Designing a minibinder against dTDP-4-dehydrorhamnose 3,5-epimerase

The surface that this binder covers is made of short stretches of strand and neighbouring loops on dTDP-4-dehydrorhamnose 3,5-epimerase from a Calditrichota bacterium. The binder is a 69-residue miniprotein that lays two helices across it.

The target sequence, possibly one domain of the enzyme, is: MIEGLSAELLTPQCNAQGRWLKLWPEVASGADNGFSLSIAYPGAVSAWLSPQTPCRLICLQGMIQLAVFDSRRKAASFATLEEYFIGEHHLLGLTLPAGLHFGWKVLSAGEAWLLSDAAPLLETPPDLPADTDLIPYQW

The starting binder sequence is: MSLRERLTAALEREYYPQVDRAWLENLKNAGEHDLDSPEAKELYRKLRKFARPMIEKEVEELEAEEAAQ

The two are predicted to dock like this:
Amino acid sequence: MIEGLSAELLTPQCNAQGRWLKLWPEVASGADNGFSLSIAYPGAVSAWLSPQTPCRLICLQGMIQLAVFDSRRKAASFATLEEYFIGEHHLLGLTLPAGLHFGWKVLSAGEAWLLSDAAPLLETPPDLPADTDLIPYQW
Amino acid sequence: MSLRERLTAALEREYYPQVDRAWLENLKNAGEHDLDSPEAKELYRKLRKFARPMIEKEVEELEAEEAAQ
């Protein structure tokens, strides 16, 4: 073996909405979760996540309808809902502060690839179900 | 009025103007111009319902602080 070279086969974990990988988890430290890739199945809805740490999100392949609801009591934008349509033809990098509620629906015919600087988004348990009546949004 | 009732009323006066502002903003973002439409009324109901647990939690915290003094 070449000195300093290492090789590791990555095996994705999966659920009904897709599969995910943690990318080089050994570089994570403290509140830093490293990077993750979530590969969401066409038509899948994943909502409503409310991480307690900020995260960055890009949709690199496919297309998602991303909905963000500001549940932060003290924010000037409290209770505001916004939609973003992002993907390989609209590479918008989002920075999501902690305490929001957000989710997505895969609109593309193929899988959507979500890169994040947080724990895998598809592994993250939702805080509220996608069909909750507490958030005024219909998927 | 009980302490709980007074605290609830005070927090409602704080939260509900924010709900009203968010209601109008969300209607504007959705392109809904009729404030009396079923869609607008349902949106208002849901926004108020979202705020209710926050009001209730904050009342409980303030009651606990008062009891500890």
């Amino acid at each position: 073996m070449i000195e300093g070279l290492s090789a590791e086969l990555l095996t994705p974990q999966c659920n009904a909405q897709g599969r995910w990988l943690k990318l080089w988890p050994e570089v994570a430290s403290g509140a830093d979760n490293g990077f993750s890739l979530s590969i969401a199945y066409p038509g899948a809805v994943s909502a409503w996540l409310s991480p307690q740490t900020p995260c960055r999100l890009i949709c690199l392949q496919g297309m998602i309808q991303l909905a963000v609801f500001d549940s932060r009591r003290k924010a000037a934008s409290f209770a505001t809902l916004e939609e973003y349509f992002i993907g390989e033809h609209h590479l918008l990098g989002l920075t999501l502060p902690a305490g929001l509620h957000f989710g997505w629906k895969v609109l593309s015919a193929g899988e959507a690839w979500l890169l994040s600087d947080a724990a895998p988004l598809l592994e993250t348990p939702p805080d509220l179900p996608a069909d909750t009546d507490l958030i005024p949004y219909q998927w | 009025m009980s302490l709980r009732e007074r605290l609830t009323a005070a927090l409602e006066r704080e939260y509900y103007p924010q709900v009203d502002r968010a209601w109008l903003e969300n209607l504007k973002n959705a392109g809904e111009h009729d404030l009396d439409s079923p869609e607008a009324k349902e949106l208002y109901r849901k926004l108020r319902k979202f705020a209710r647990p926050m009001i209730e939690k904050e009342v409980e915290e303030l009651e606990a602080e008062e009891a500890a003094q």

On the target, the strands contribute F69 and the run from A79 to E82. One loop carries R73, K74 and F78, and another carries D133, L134 and P136. At the start, the binder's first helix follows the target from R73 to L81, with R21 and N26 hydrogen bonding to its backbone. The second helix reaches from target P136 to R73, and its F50 rests against target F69, S71, F78 and L134.

All structures and effects described here come from computation, and none is an experimental measurement. Each mutant carries one substitution in the binder, made in the best design so far and compared with it.

A30R improves predicted binding. The alanine, in the first helix, has no lasting contact with the target, whereas the arginine hydrogen bonds to the backbone of target P136. Its length and donor groups probably let it use a carbonyl that alanine cannot reach. R30 is carried forward.

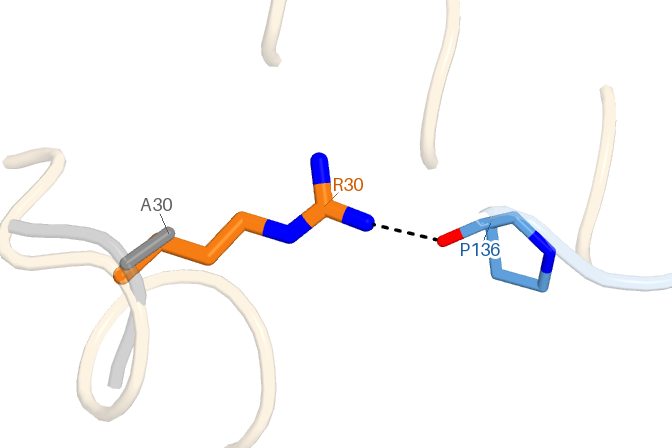
A30R beside target P136, with the old side chain in gray, the new one in orange and target residues in blue. Dashes in these pictures mark polar contacts in a single prediction; a bond that most other predictions lack is treated as absent in the text.

R30E ranks far lower, and the complex can no longer be modelled with confidence. Glutamate cannot donate the hydrogen bond that arginine makes to the backbone of target P136, and its negative charge may be unwelcome near a carbonyl oxygen. R30 stays.

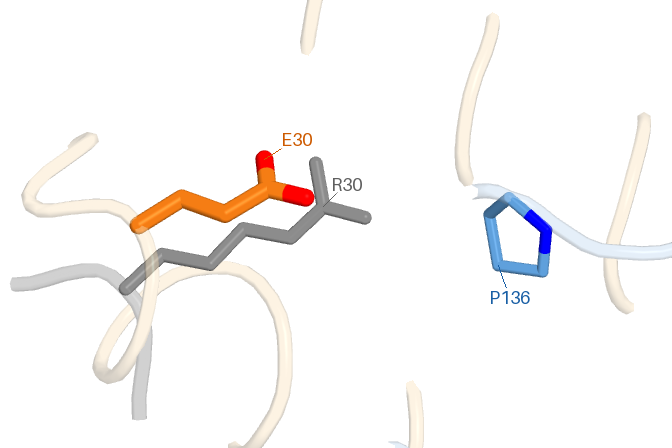
R30E beside target P136.

With M54E, in the second helix, the design is predicted to bind more tightly. Methionine lies against target R73 and F78. Glutamate gives up F78 but stays against R73 and forms a salt bridge with it. Binder E14 and E58 switch their salt bridges from R73 to target K74, and binder R21 gains a hydrogen bond to target T80. The benefit plausibly comes from giving both of the loop's positive charges a partner. E54 is kept.

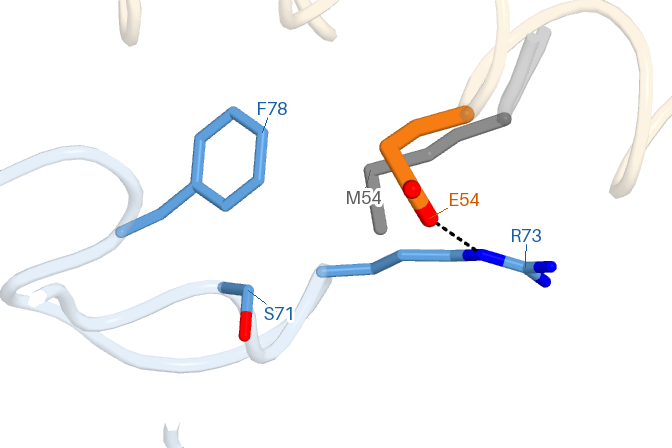
M54E with target S71, R73 and F78.

Predicted binding is greatly reduced by E58Y. This second-helix glutamate pairs with target K74, and tyrosine replaces its charge with a bulky neutral ring. No reliable arrangement of the complex emerges, so the lost salt bridge is a likely cause but an unconfirmed one.

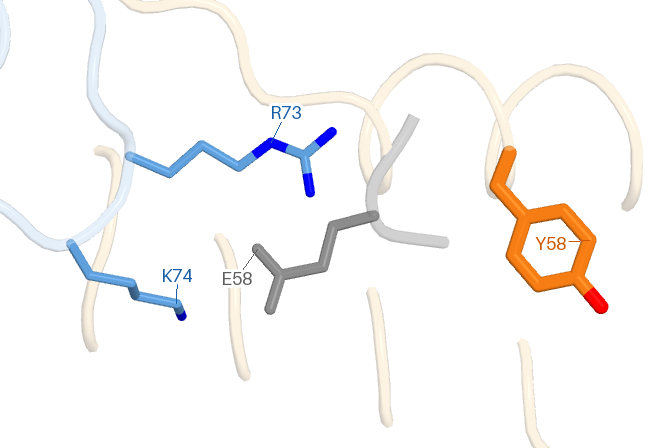
E58Y, laid onto the earlier design's pose, with target R73 and K74.

R21S ranks much lower. From the first helix, the arginine hydrogen bonds to the backbone of target A76 and F78, lies along S77 and also bonds to T80. Serine, apparently too short to span the gap, keeps none of this. A new contact between binder A51 and target F78 does not make up the difference.

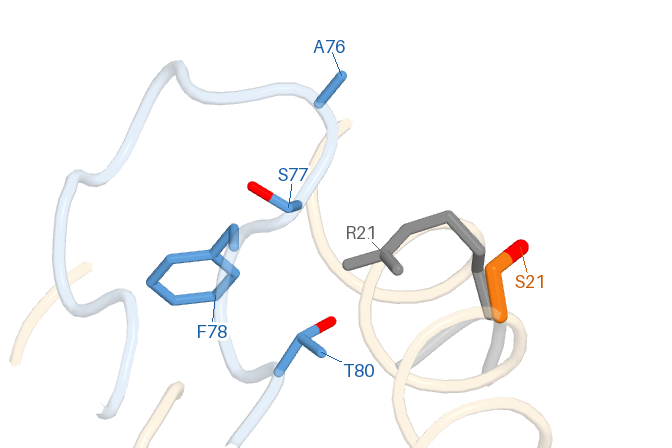
R21S with target A76, S77, F78 and T80.

The R30L mutant is predicted to bind more weakly. Leucine loses the hydrogen bond to the backbone of target P136 and settles against target L81 and E83, while binder N26 also gains contact with L81. Arginine outranks alanine, glutamate and leucine here, which suggests that a long hydrogen bond donor is worth more than the added packing.

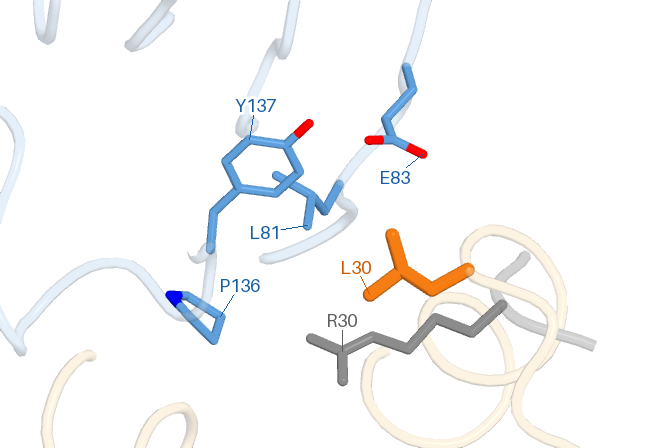
R30L with target L81, E83, P136 and Y137.

K57Y sharply reduces predicted binding and leaves the binder's placement uncertain. The lysine, in the second helix, only grazes target R73, so its contacts do not explain the size of the loss. Even a residue at the margin of an interface may be hard to replace.

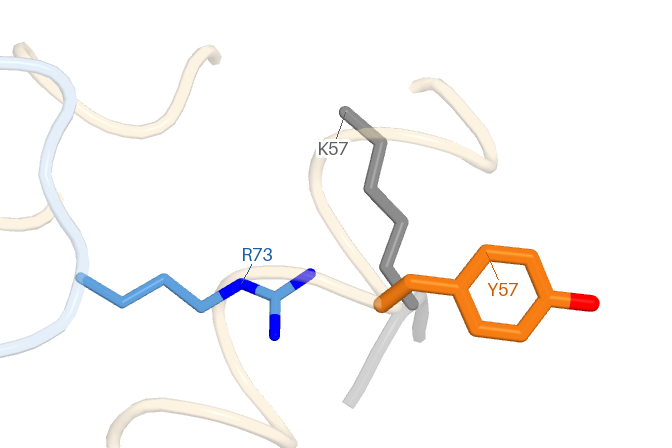
K57Y, laid onto the earlier design's pose, with target R73.

K49E ranks far lower, again without a dependable model of the complex. This second-helix lysine lies against target D133 and forms a salt bridge with it. Reversing the charge would put one carboxylate beside another, probably turning attraction into repulsion.

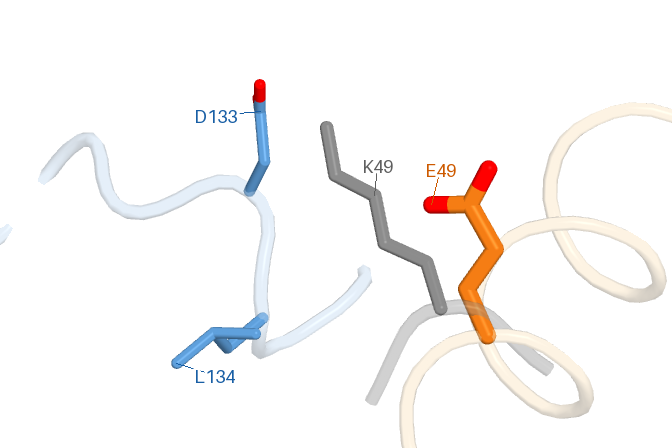
K49E with target D133 and L134.

E14D is predicted to bind much more weakly. The glutamate, in the first helix, forms a salt bridge with target K74. Aspartate has the same charge but is one methylene shorter, so it may fail to reach. The mutant has no trustworthy bound structure in which to check that explanation.

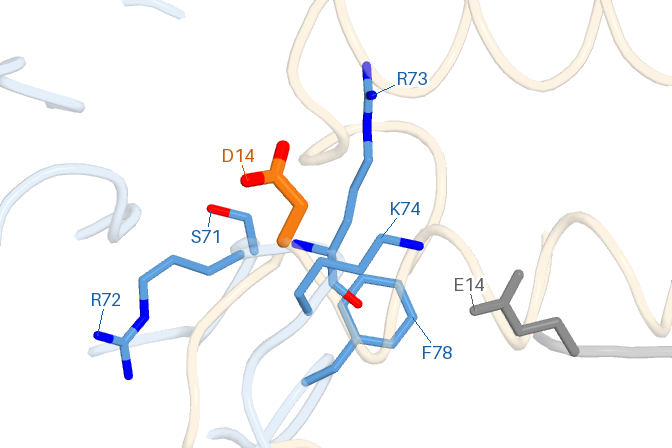
E14D, laid onto the earlier design's pose, with target S71, R72, R73, K74 and F78.

Y15F causes a large drop in predicted binding. The first-helix tyrosine rests against target R73 and F78, but phenylalanine only brushes R73. Binder E14 also loses its salt bridge to target K74, while binder E58 gains one to R73. Only a hydroxyl has been removed, so that group may help seat the ring and the charged pairs around it.

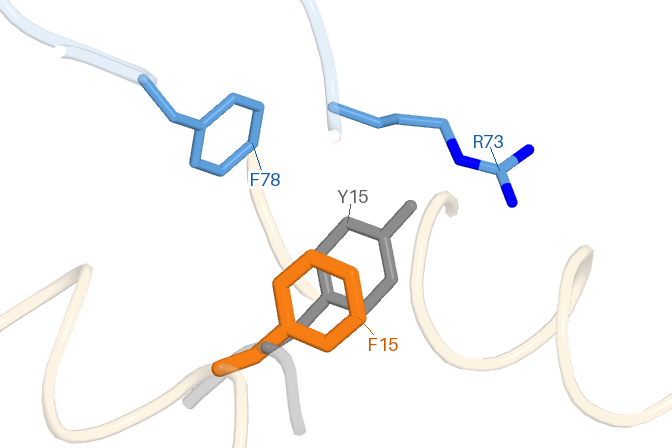
Y15F with target R73 and F78.

L43W ranks much lower, and no convincing complex is found. The leucine, in the second helix, sits against the ring of target P136. Tryptophan is also hydrophobic, but may be too large for the space.

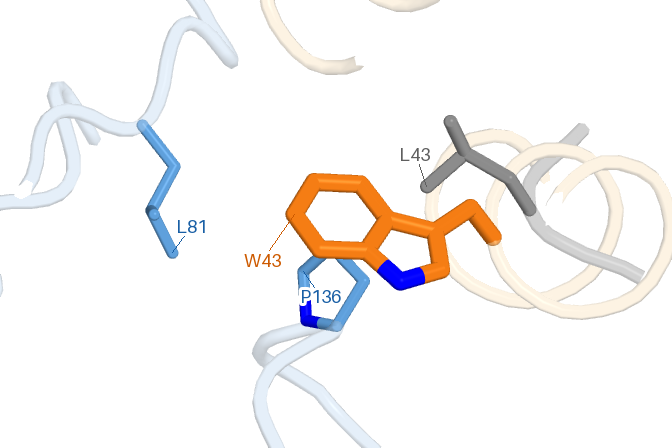
L43W with target L81 and P136.

For L47M, predicted binding is greatly reduced and the docking becomes uncertain. L47 lies one helical turn from L43 and also touches target P136. Methionine is similar in size but unbranched and more flexible, which suggests that leucine's shape matters as well as its hydrophobicity.

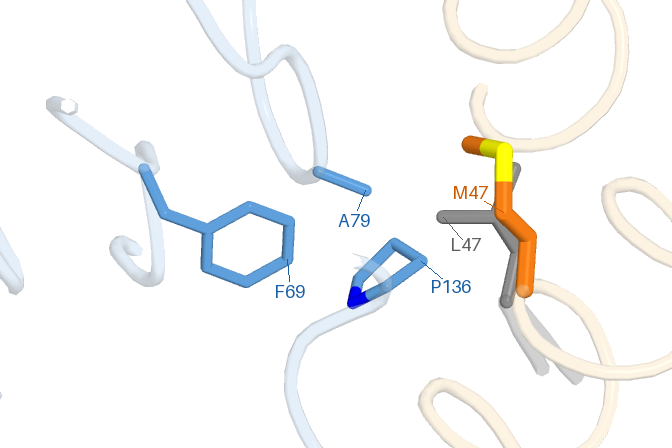
L47M with target F69, A79 and P136.

P53H greatly improves predicted binding. The proline, within the second helix, hardly reaches target L134, while histidine lays its ring against it. Elsewhere, binder E58 gains contact with target R73 and binder R21 loses its hydrogen bond to target T80. Better coverage of L134 may explain the gain, and removing proline may also steady the helix by restoring a backbone hydrogen bond donor. This mutant cannot separate the two effects. H53 joins R30 and E54 in the best design so far.

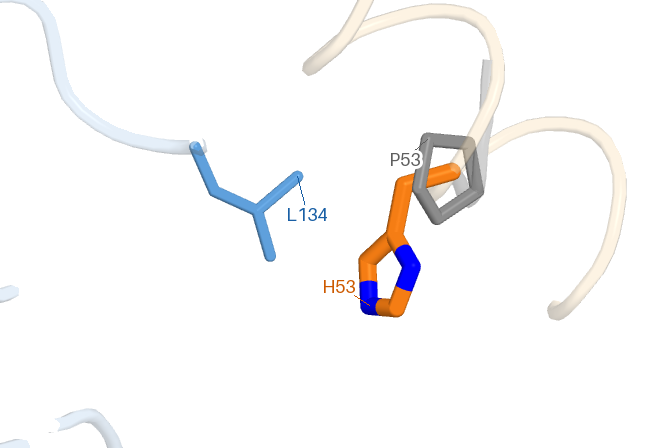
P53H beside target L134.

Q18L leaves predicted binding essentially unchanged. The first-helix glutamine touches target F78. Leucine keeps that contact and adds target K74, which binder E14 and Y15 now also lie against. Extra contacts need not bring a higher rank, and Q18 is retained.

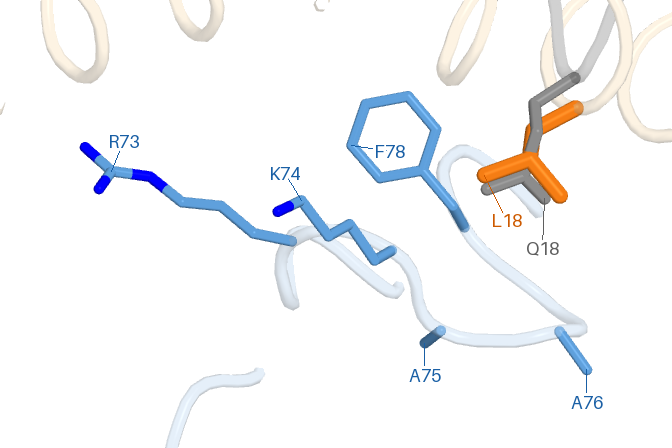
Q18L with target R73, K74, A75, A76 and F78.

L47Y ranks lower. Like leucine, tyrosine meets target P136, but the first helix suffers: binder E14 loses its salt bridge to target K74, and binder R21 and N26 lose their hydrogen bonds to the backbone of target A76 and A79, respectively. Gains between binder K49 and target D133, and between binder E58 and target R73, do not compensate. The larger ring may shift how the binder sits.

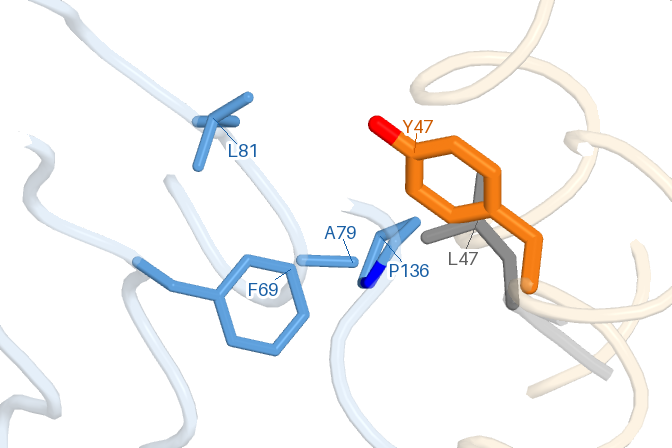
L47Y with target F69, A79, L81 and P136.

L47F is predicted to bind far more weakly. The ring still touches target P136, but binder R21 loses its bond to the backbone of target A76, and binder N26 loses its bonds to both A79 and L81. Binder Y15, V19 and K49 gain contacts with target K74, A79 and D133, respectively, without rescuing the design. Since methionine and both aromatics fall short, position 47 seems to need leucine's particular fit.

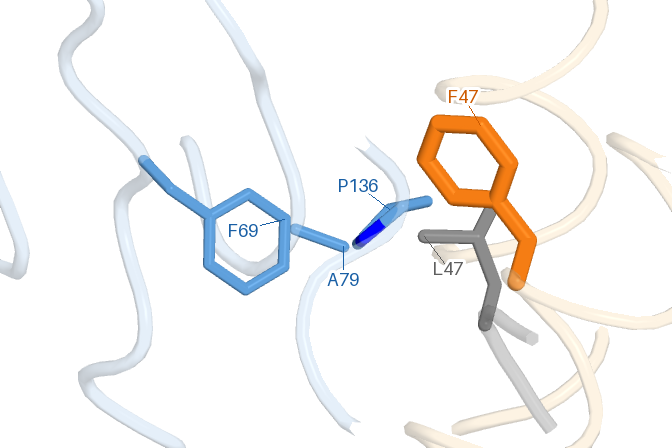
L47F with target F69, A79 and P136.

With E58Q, predicted binding falls steeply. Glutamine preserves the contact with target R73 but cannot form the salt bridge to target K74, and binder E14 loses its bridge to K74 too. Glutamine is nearly the same shape as glutamate, so this result, together with E58Y, points to the negative charge as the important feature.

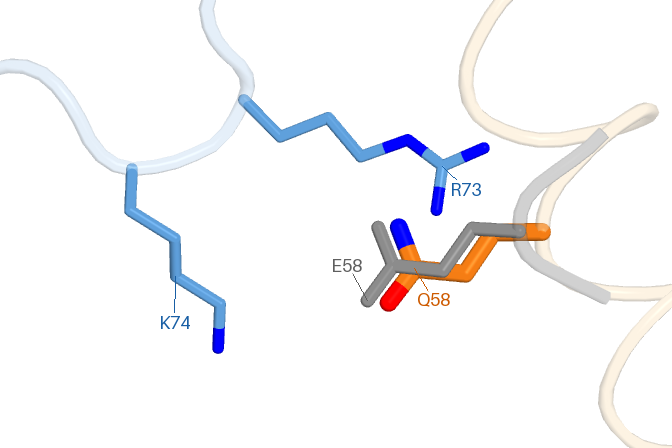
E58Q with target R73 and K74.

M1Q ranks about the same. Neither residue makes a persistent contact with the target from this position at the binder's N-terminus, so a neutral result is unsurprising. M1 stays.

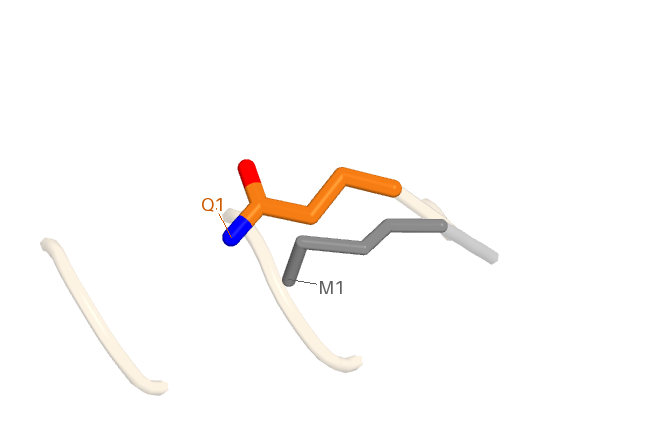
M1Q, with no target residue close enough to be drawn.

The best design overall carries A30R, P53H and M54E. It ranks far higher than the starting design, and its interface is predicted with confidence.

Its sequence is: MSLRERLTAALEREYYPQVDRAWLENLKNRGEHDLDSPEAKELYRKLRKFARHEIEKEVEELEAEEAAQ

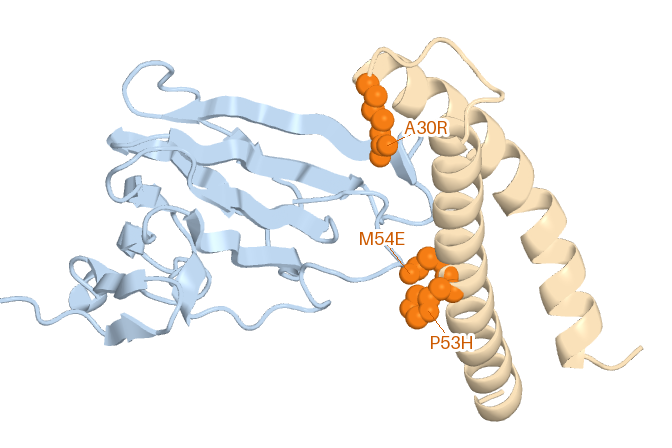
The whole final complex, with the target in pale blue, the binder in pale orange and side chains that differ from the start as orange spheres.

For this target, the predictions favor a binder that matches opposite charges at the two ends of the site. Target R73 and K74 call for glutamates at binder positions 14, 54 and 58, with full length mattering at 14 and charge at 58. Target D133 calls for a positive partner at binder position 49, supported in the final model by R45 and K46.

Between those ends, the predictions favor closely fitted packing: binder Y15, hydroxyl included, against target R73 and F78, H53 against target L134, and leucines at 43 and 47 against target P136. Binder F50 covers the hydrophobic centre, although no mutant tests it. The target's exposed backbone is best served by long donors, with binder R21 reaching A76 and F78 and binder R30 reaching P136. The untested binder N26 bonds similarly to target A79 and L81.

The changes to avoid, by these predictions, are acids at binder positions 30 and 49, shorter side chains at 14 and 21, neutral ones at 58, tyrosine at 57, and bulkier or more flexible replacements for the leucines. Near-equivalents deserve particular caution, since small chemical changes on this surface can carry large predicted costs.